# Editing a minibinder against methylglyoxal synthase

The binder covers a mostly helical surface of bacterial methylglyoxal synthase, where an alanine-rich stretch lies alongside exposed methionine, isoleucine and leucine side chains, with charged and polar residues around them.

Target: MKKQKKKTLALIAHDGKKALMVSFVRDHLETFKNFTLVGTGNTGRLIQAAGLKVTRRLSGPLGGDAQIAAEVATGKCQGVIFFRDPLGMHPHDPDISMLMRICDVHNVPLATNPATAELLITGLSHD

Starting minibinder, 63 residues: GETPAERFQRYARNAVNNYPKEPTPEDSEEEHAAYEARAMELRREFREGFRELEAQREREARQ

The predicted pose of the binder on its target:
Amino acid sequence: MKKQKKKTLALIAHDGKKALMVSFVRDHLETFKNFTLVGTGNTGRLIQAAGLKVTRRLSGPLGGDAQIAAEVATGKCQGVIFFRDPLGMHPHDPDISMLMRICDVHNVPLATNPATAELLITGLSHD
Amino acid sequence: GETPAERFQRYARNAVNNYPKEPTPEDSEEEHAAYEARAMELRREFREGFRELEAQREREARQ
């Protein structure tokens, strides 16, 4: 009997951080193969080009973060990796705040940097 | 009636279930604009639902 279910990770990288996301994924490629991956459009495309199967969600400047938040709110994501420029020119993005709060409300782990993301994928891959 | 939490979940399911197909680079500017407008609409609706849920929880916390 097959009892193993792949957990779903959402991968989001804002401008300037897509290369970091791809590098992180490549550095942990074997671990990421144990997950079902969802990404915003352009981030998802880049990860697909790195050799992983990724379901792409809405992309463009306004929609992808909210779509991932909706996936979390409906129980479809078990973890979120979200890389953005913490010193960038994006003041108080309500979608970022909303995503963080929804992850807290639904007790879903959220990583905003590679060190936390490594702990997250290691922890989820062993459960 | 529907509680704010139930409404938020309905909006979330709608945002998940009604994804527009992402345009390709070969698609027209009009198709790209329609995709973006749809994305903004879904985002606005979902954000409004979450704001209403937060307002309810804040009122309850002040009791």

No experiment backs the structures or binding outcomes here; all are predictions. Each design is made from the best so far, the incumbent, and compared with it. Edits always refer to the binder.

## Design 1: Y19N/F50W

Y19N/F50W yields a binder predicted to be equivalent to the start, which stays the incumbent. In the binder's loop, N19 grazes target R57 and Q67, while W50, on helix 2, rests against target M98, R101, I102 and V105. The start cannot be placed reliably on the target, so there are no old contacts to compare.

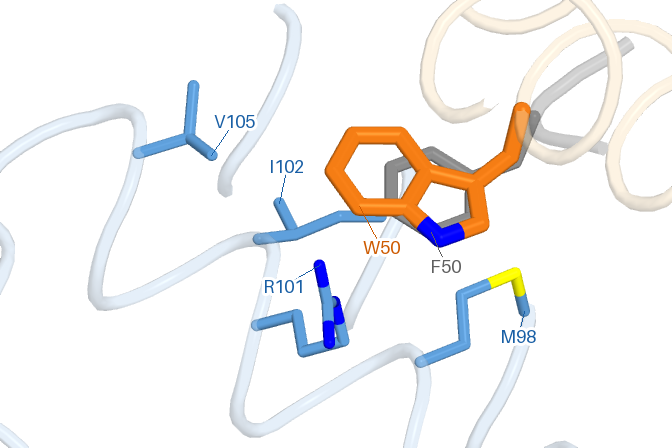
F50W beside target M98, R101, I102 and V105, with the old side chain gray, the new one orange and target residues blue. In every panel, a dashed line is a polar contact in that particular model; a bond that most other predictions lack is treated as absent in the text.

## Design 2: F50V

In this binder, F50V reduces predicted binding. Neither version has a dependable bound structure, though valine may simply offer too little hydrophobic surface on helix 2.

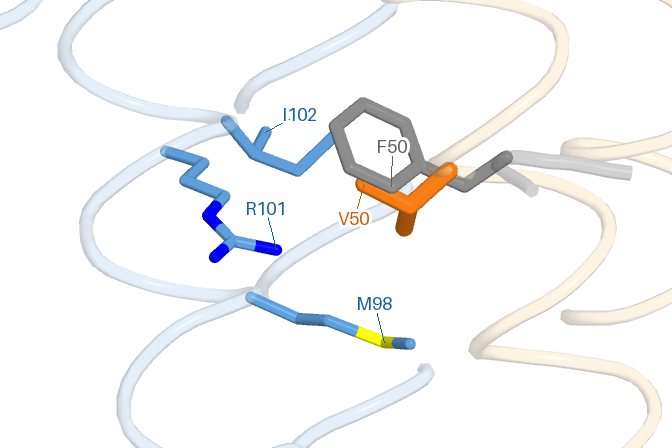
F50V with target M98, R101 and I102.

## Design 3: R47H

Once R47H is made, the modelled interaction stays about as strong as the incumbent's. The helix 2 histidine lies against target P94, D95 and M98 and hydrogen-bonds to D95. Those contacts bring no clear advantage, so the arginine stays.

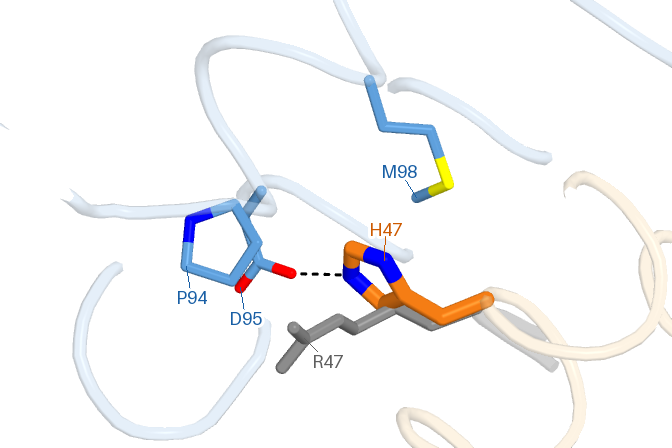
R47H with target P94, D95 and M98.

## Design 4: F8W/Y19R

Should F8W/Y19R be made, recognition of the target is expected to deteriorate. Helix 1 gets a larger ring and the loop a positive charge. With no trustworthy placement and neither edit tried alone, the loss cannot be pinned on either.

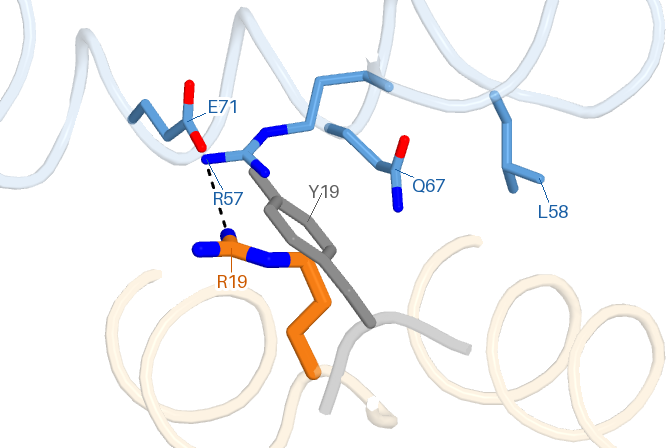
Y19R with target R57, L58, Q67 and E71.

## Design 5: Y19F

Carrying Y19F, the binder is predicted to attach about as firmly. The loop phenylalanine leans on target Q67. The tyrosine hydroxyl seems dispensable here, but removing it gains nothing and the edit is not kept.

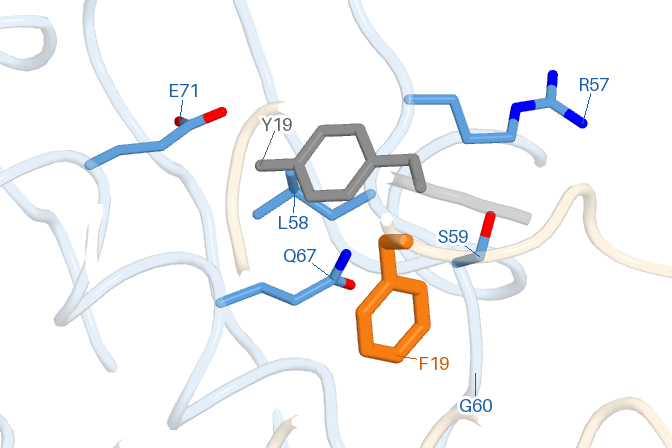
Y19F with target residues including L58, Q67 and E71.

## Design 6: F46Y

The F46Y variant is expected to bind less tightly than the incumbent. Its position on the target is uncertain. The edit adds only a hydroxyl on helix 2, which could be costly if buried without a hydrogen-bond partner.

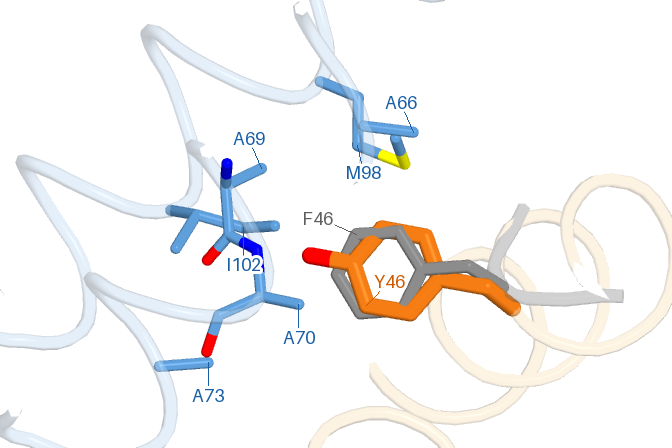
F46Y with target A66, A69, A70, A73, M98 and I102.

## Design 7: R43L

R43L yields a far tighter predicted binder and becomes the incumbent. Where the start has no reliable placement, the helix 2 leucine now settles against target G63, A66 and Q67. Glycine and alanine leave a shallow, uncharged surface, which probably welcomes a compact hydrophobe more than a long, charged arginine.

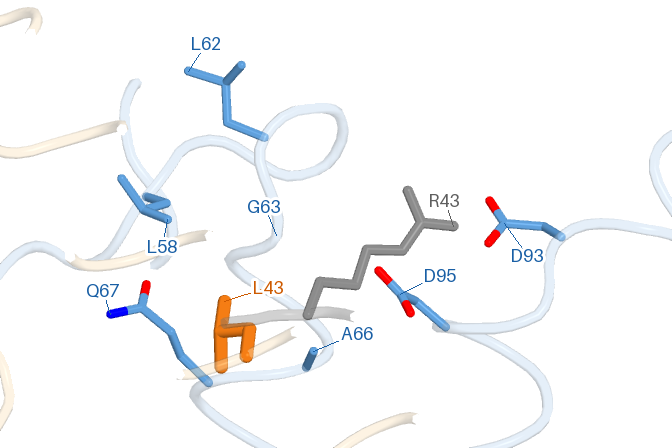
R43L with target residues including G63, A66 and Q67.

## Design 8: V16K

In this binder, V16K sharply reduces computed binding. The helix 1 valine sits against target A70, E71 and K76; lysine touches T74 and K76 but leaves A70 and E71. Lost packing and a positive charge beside target K76 are both plausible causes.

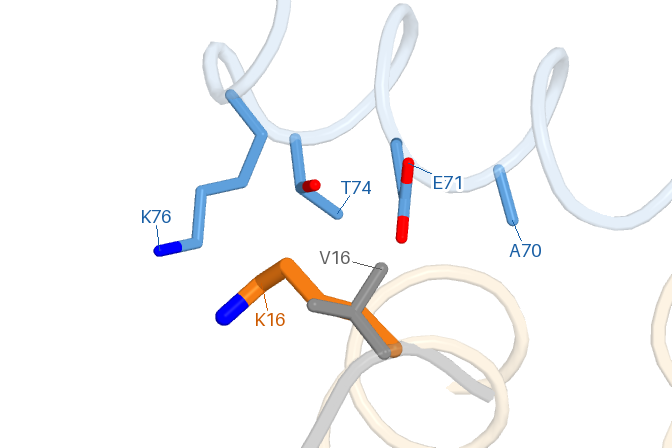
V16K with target A70, E71, T74 and K76.

## Design 9: A39L

Once A39L is made, predicted binding is essentially preserved. Either helix 2 residue contacts target L58, and binder Y19 gains a hydrogen bond to target E71. Alanine apparently suffices, and it stays.

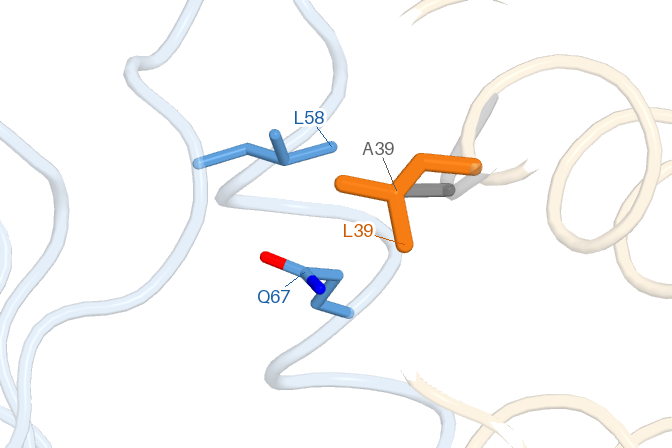
A39L with target L58 and Q67.

## Design 10: F50W

Should F50W be made alone, predicted recognition continues much as before. Both rings cover target M98, R101 and I102, so the larger one finds no new partner and is not adopted.

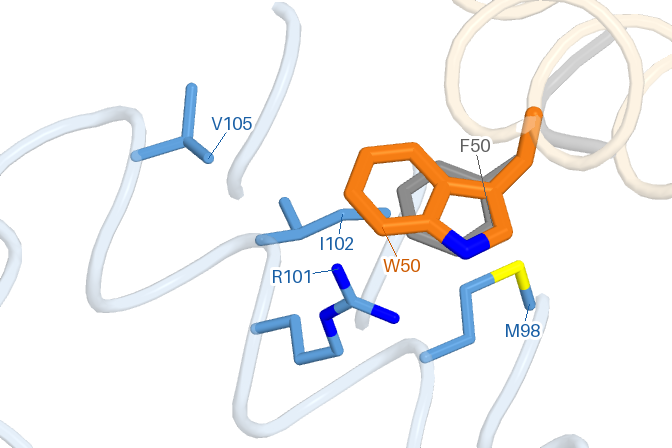
F50W with target M98, R101, I102 and V105.

## Design 11: R57Y

Carrying R57Y, the binder is expected to hold on with similar firmness. The arginine, late in helix 2, only brushes target V105, and tyrosine makes no lasting contact. Binder Y19 picks up target L58, but the incumbent stands.

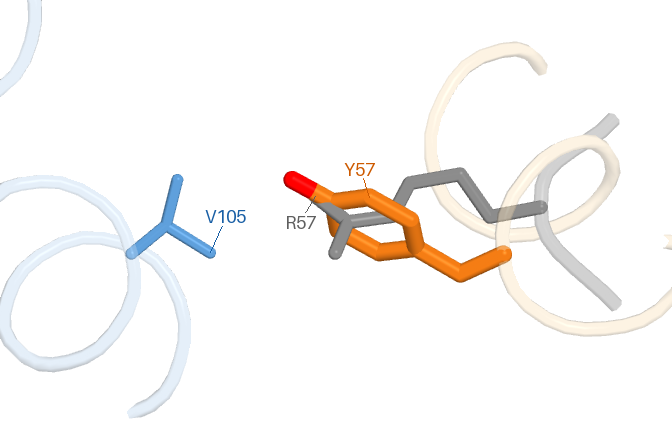
R57Y with target V105.

## Design 12: F8Y/E36K

The F8Y/E36K variant is predicted to bind more tightly, and both edits join R43L in the incumbent. On helix 1, F8 contacts target A73 and I102; Y8 lies against I102 and H106 and hydrogen-bonds to that histidine. On helix 2, E36 skims target L58 and L62, whereas K36 has no consistent partner. Binder Q9 loses its hydrogen bond to the backbone of target A73.

The tyrosine's new bond is a tempting explanation, but neither edit is tested alone.

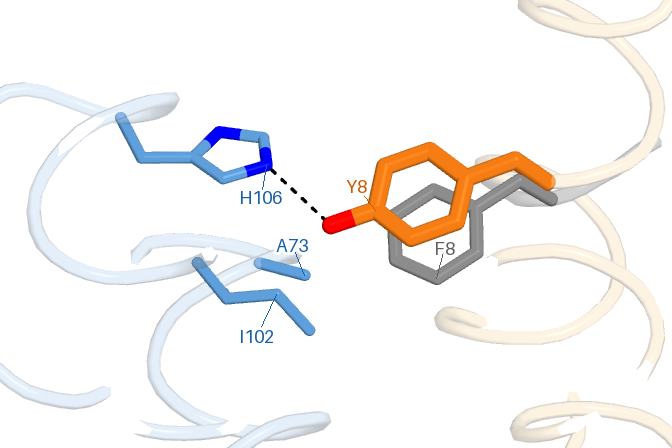
F8Y with target A73, I102 and H106.

## Design 13: Y19M

Y19M, applied next, yields a tighter modelled binder and is carried forward. The loop tyrosine contacts target Q67, while methionine reaches L58 as well. Binder K36 and A39 also gain contact with target L62 and L58, respectively. A flexible hydrophobe may let this part of the binder sit closer than a rigid ring does.

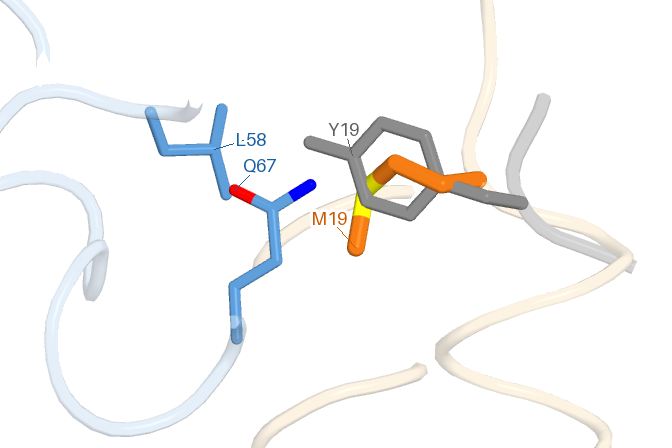
Y19M with target L58 and Q67.

## Design 14: R57L

In this binder, R57L does not appreciably alter predicted binding and is set aside. Neither side chain keeps in touch with the target, so leucine presumably has nothing to bury against.

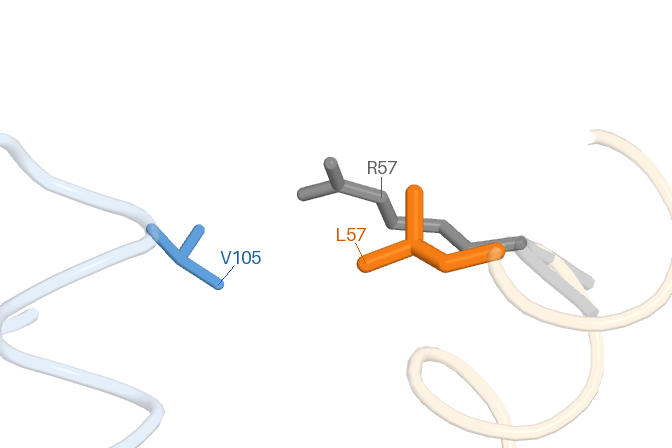
R57L with target V105.

## Design 15: V16A/M19A

Once V16A/M19A is made, the modelled interaction is undermined. A16 retains valine's partners, target A70, E71, T74 and K76, but A19 loses target L58 and Q67. Binder R13 gains contact with target T74 and binder N17 a hydrogen bond to target K76, without making up the difference. The contacts point toward the missing methionine, though looser packing by A16 could contribute.

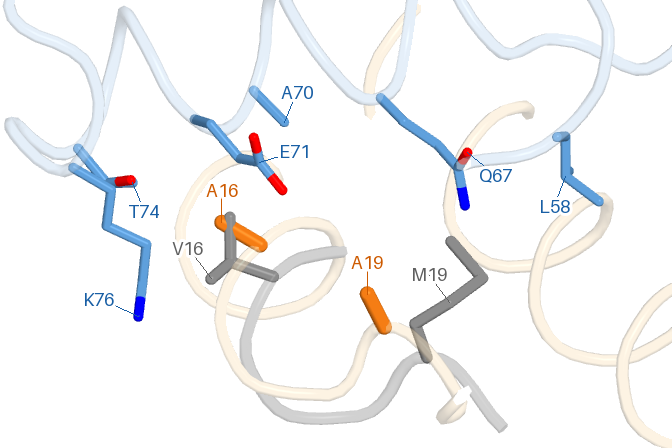
V16A/M19A with target L58, Q67, A70, E71, T74 and K76.

## Design 16: F50W

Should F50W be made in this incumbent, recognition is expected to stay about level. Phenylalanine covers target M98 and I102; tryptophan adds R101 and V105, while binder Y8 loses its packing against target H106. These shifts may cancel, or the extra bulk may just add little. Phenylalanine stays.

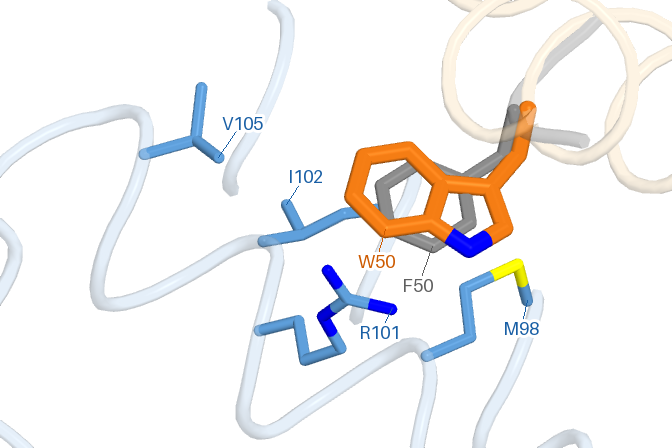
F50W with target M98, R101, I102 and V105.

## Design 17: R57K

Carrying R57K, the binder attaches with about equal predicted firmness. The charge is conserved and neither residue steadily engages the target, so the incumbent remains.

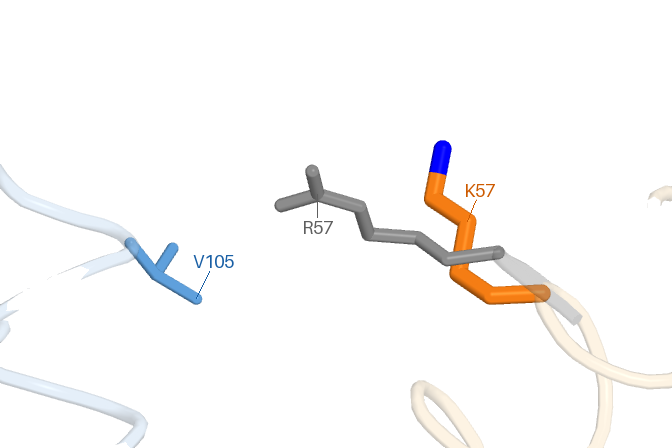
R57K with target V105.

## Design 18: K36Q

The K36Q variant is computed to bind about as well as the incumbent and does not replace it. Both residues rest on target L62, suggesting that this contact needs no positive charge.

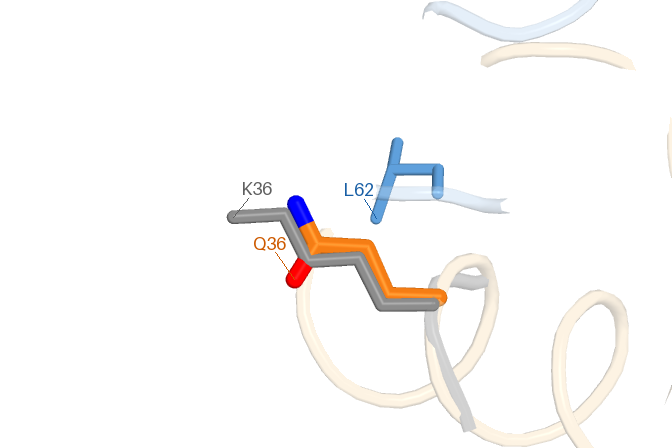
K36Q with target L62.

## Design 19: Y35V

Y35V yields a predicted near-equal of the incumbent and is not kept. The helix 2 tyrosine touches target L58, which valine fails to hold. Binder A39, L43 and E54 lose packing against target L58, Q67 and R101, respectively, while binder E22 gains hydrogen bonds to target S59, including its backbone. These might compensate, but the contacts do not clearly explain the tie.

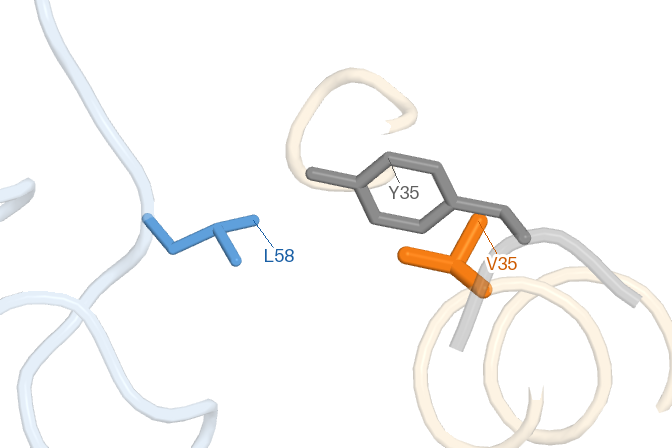
Y35V with target L58.

## What the target wants

The best design overall is design 13, carrying F8Y/Y19M/E36K/R43L. It is predicted to bind far better than the start, with a confidently modelled interface.

Sequence: GETPAERYQRYARNAVNNMPKEPTPEDSEEEHAAYKARAMELLREFREGFRELEAQREREARQ

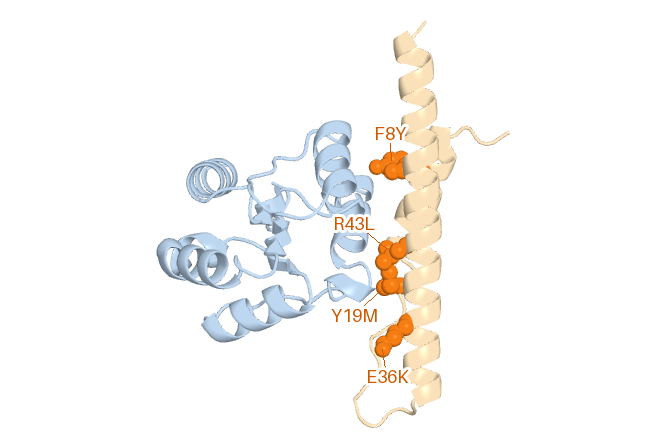
The whole final complex, with the target pale blue, the binder pale orange and side chains that differ from the start as orange spheres.

The predictions favor hydrophobic side chains over the target's alanine-rich helix: leucine at binder position 43 against target G63, A66 and Q67, valine at 16 over target A70, and phenylalanine at 46 spanning target A69, A70, A73, M98 and I102. Position 50 takes phenylalanine or tryptophan against target M98 and I102, and position 19 prefers methionine against target L58 and Q67.

Around that core, the favored model has polar pairings. Binder Y8 hydrogen-bonds to target H106, and binder Q9 again bonds to the backbone of target A73. Binder E22, R47 and E54 form salt bridges with target R56, D95 and R101, respectively.

The predictions argue against long, positively charged residues at binder positions 16 and 43, and against trimming 16 and 19 to alanine together. They also disfavor F46Y, F50V and F8W/Y19R, though without reliable structures to say why. Extra bulk at 39 or 50 and the swaps tried at 57 offer no predicted gain.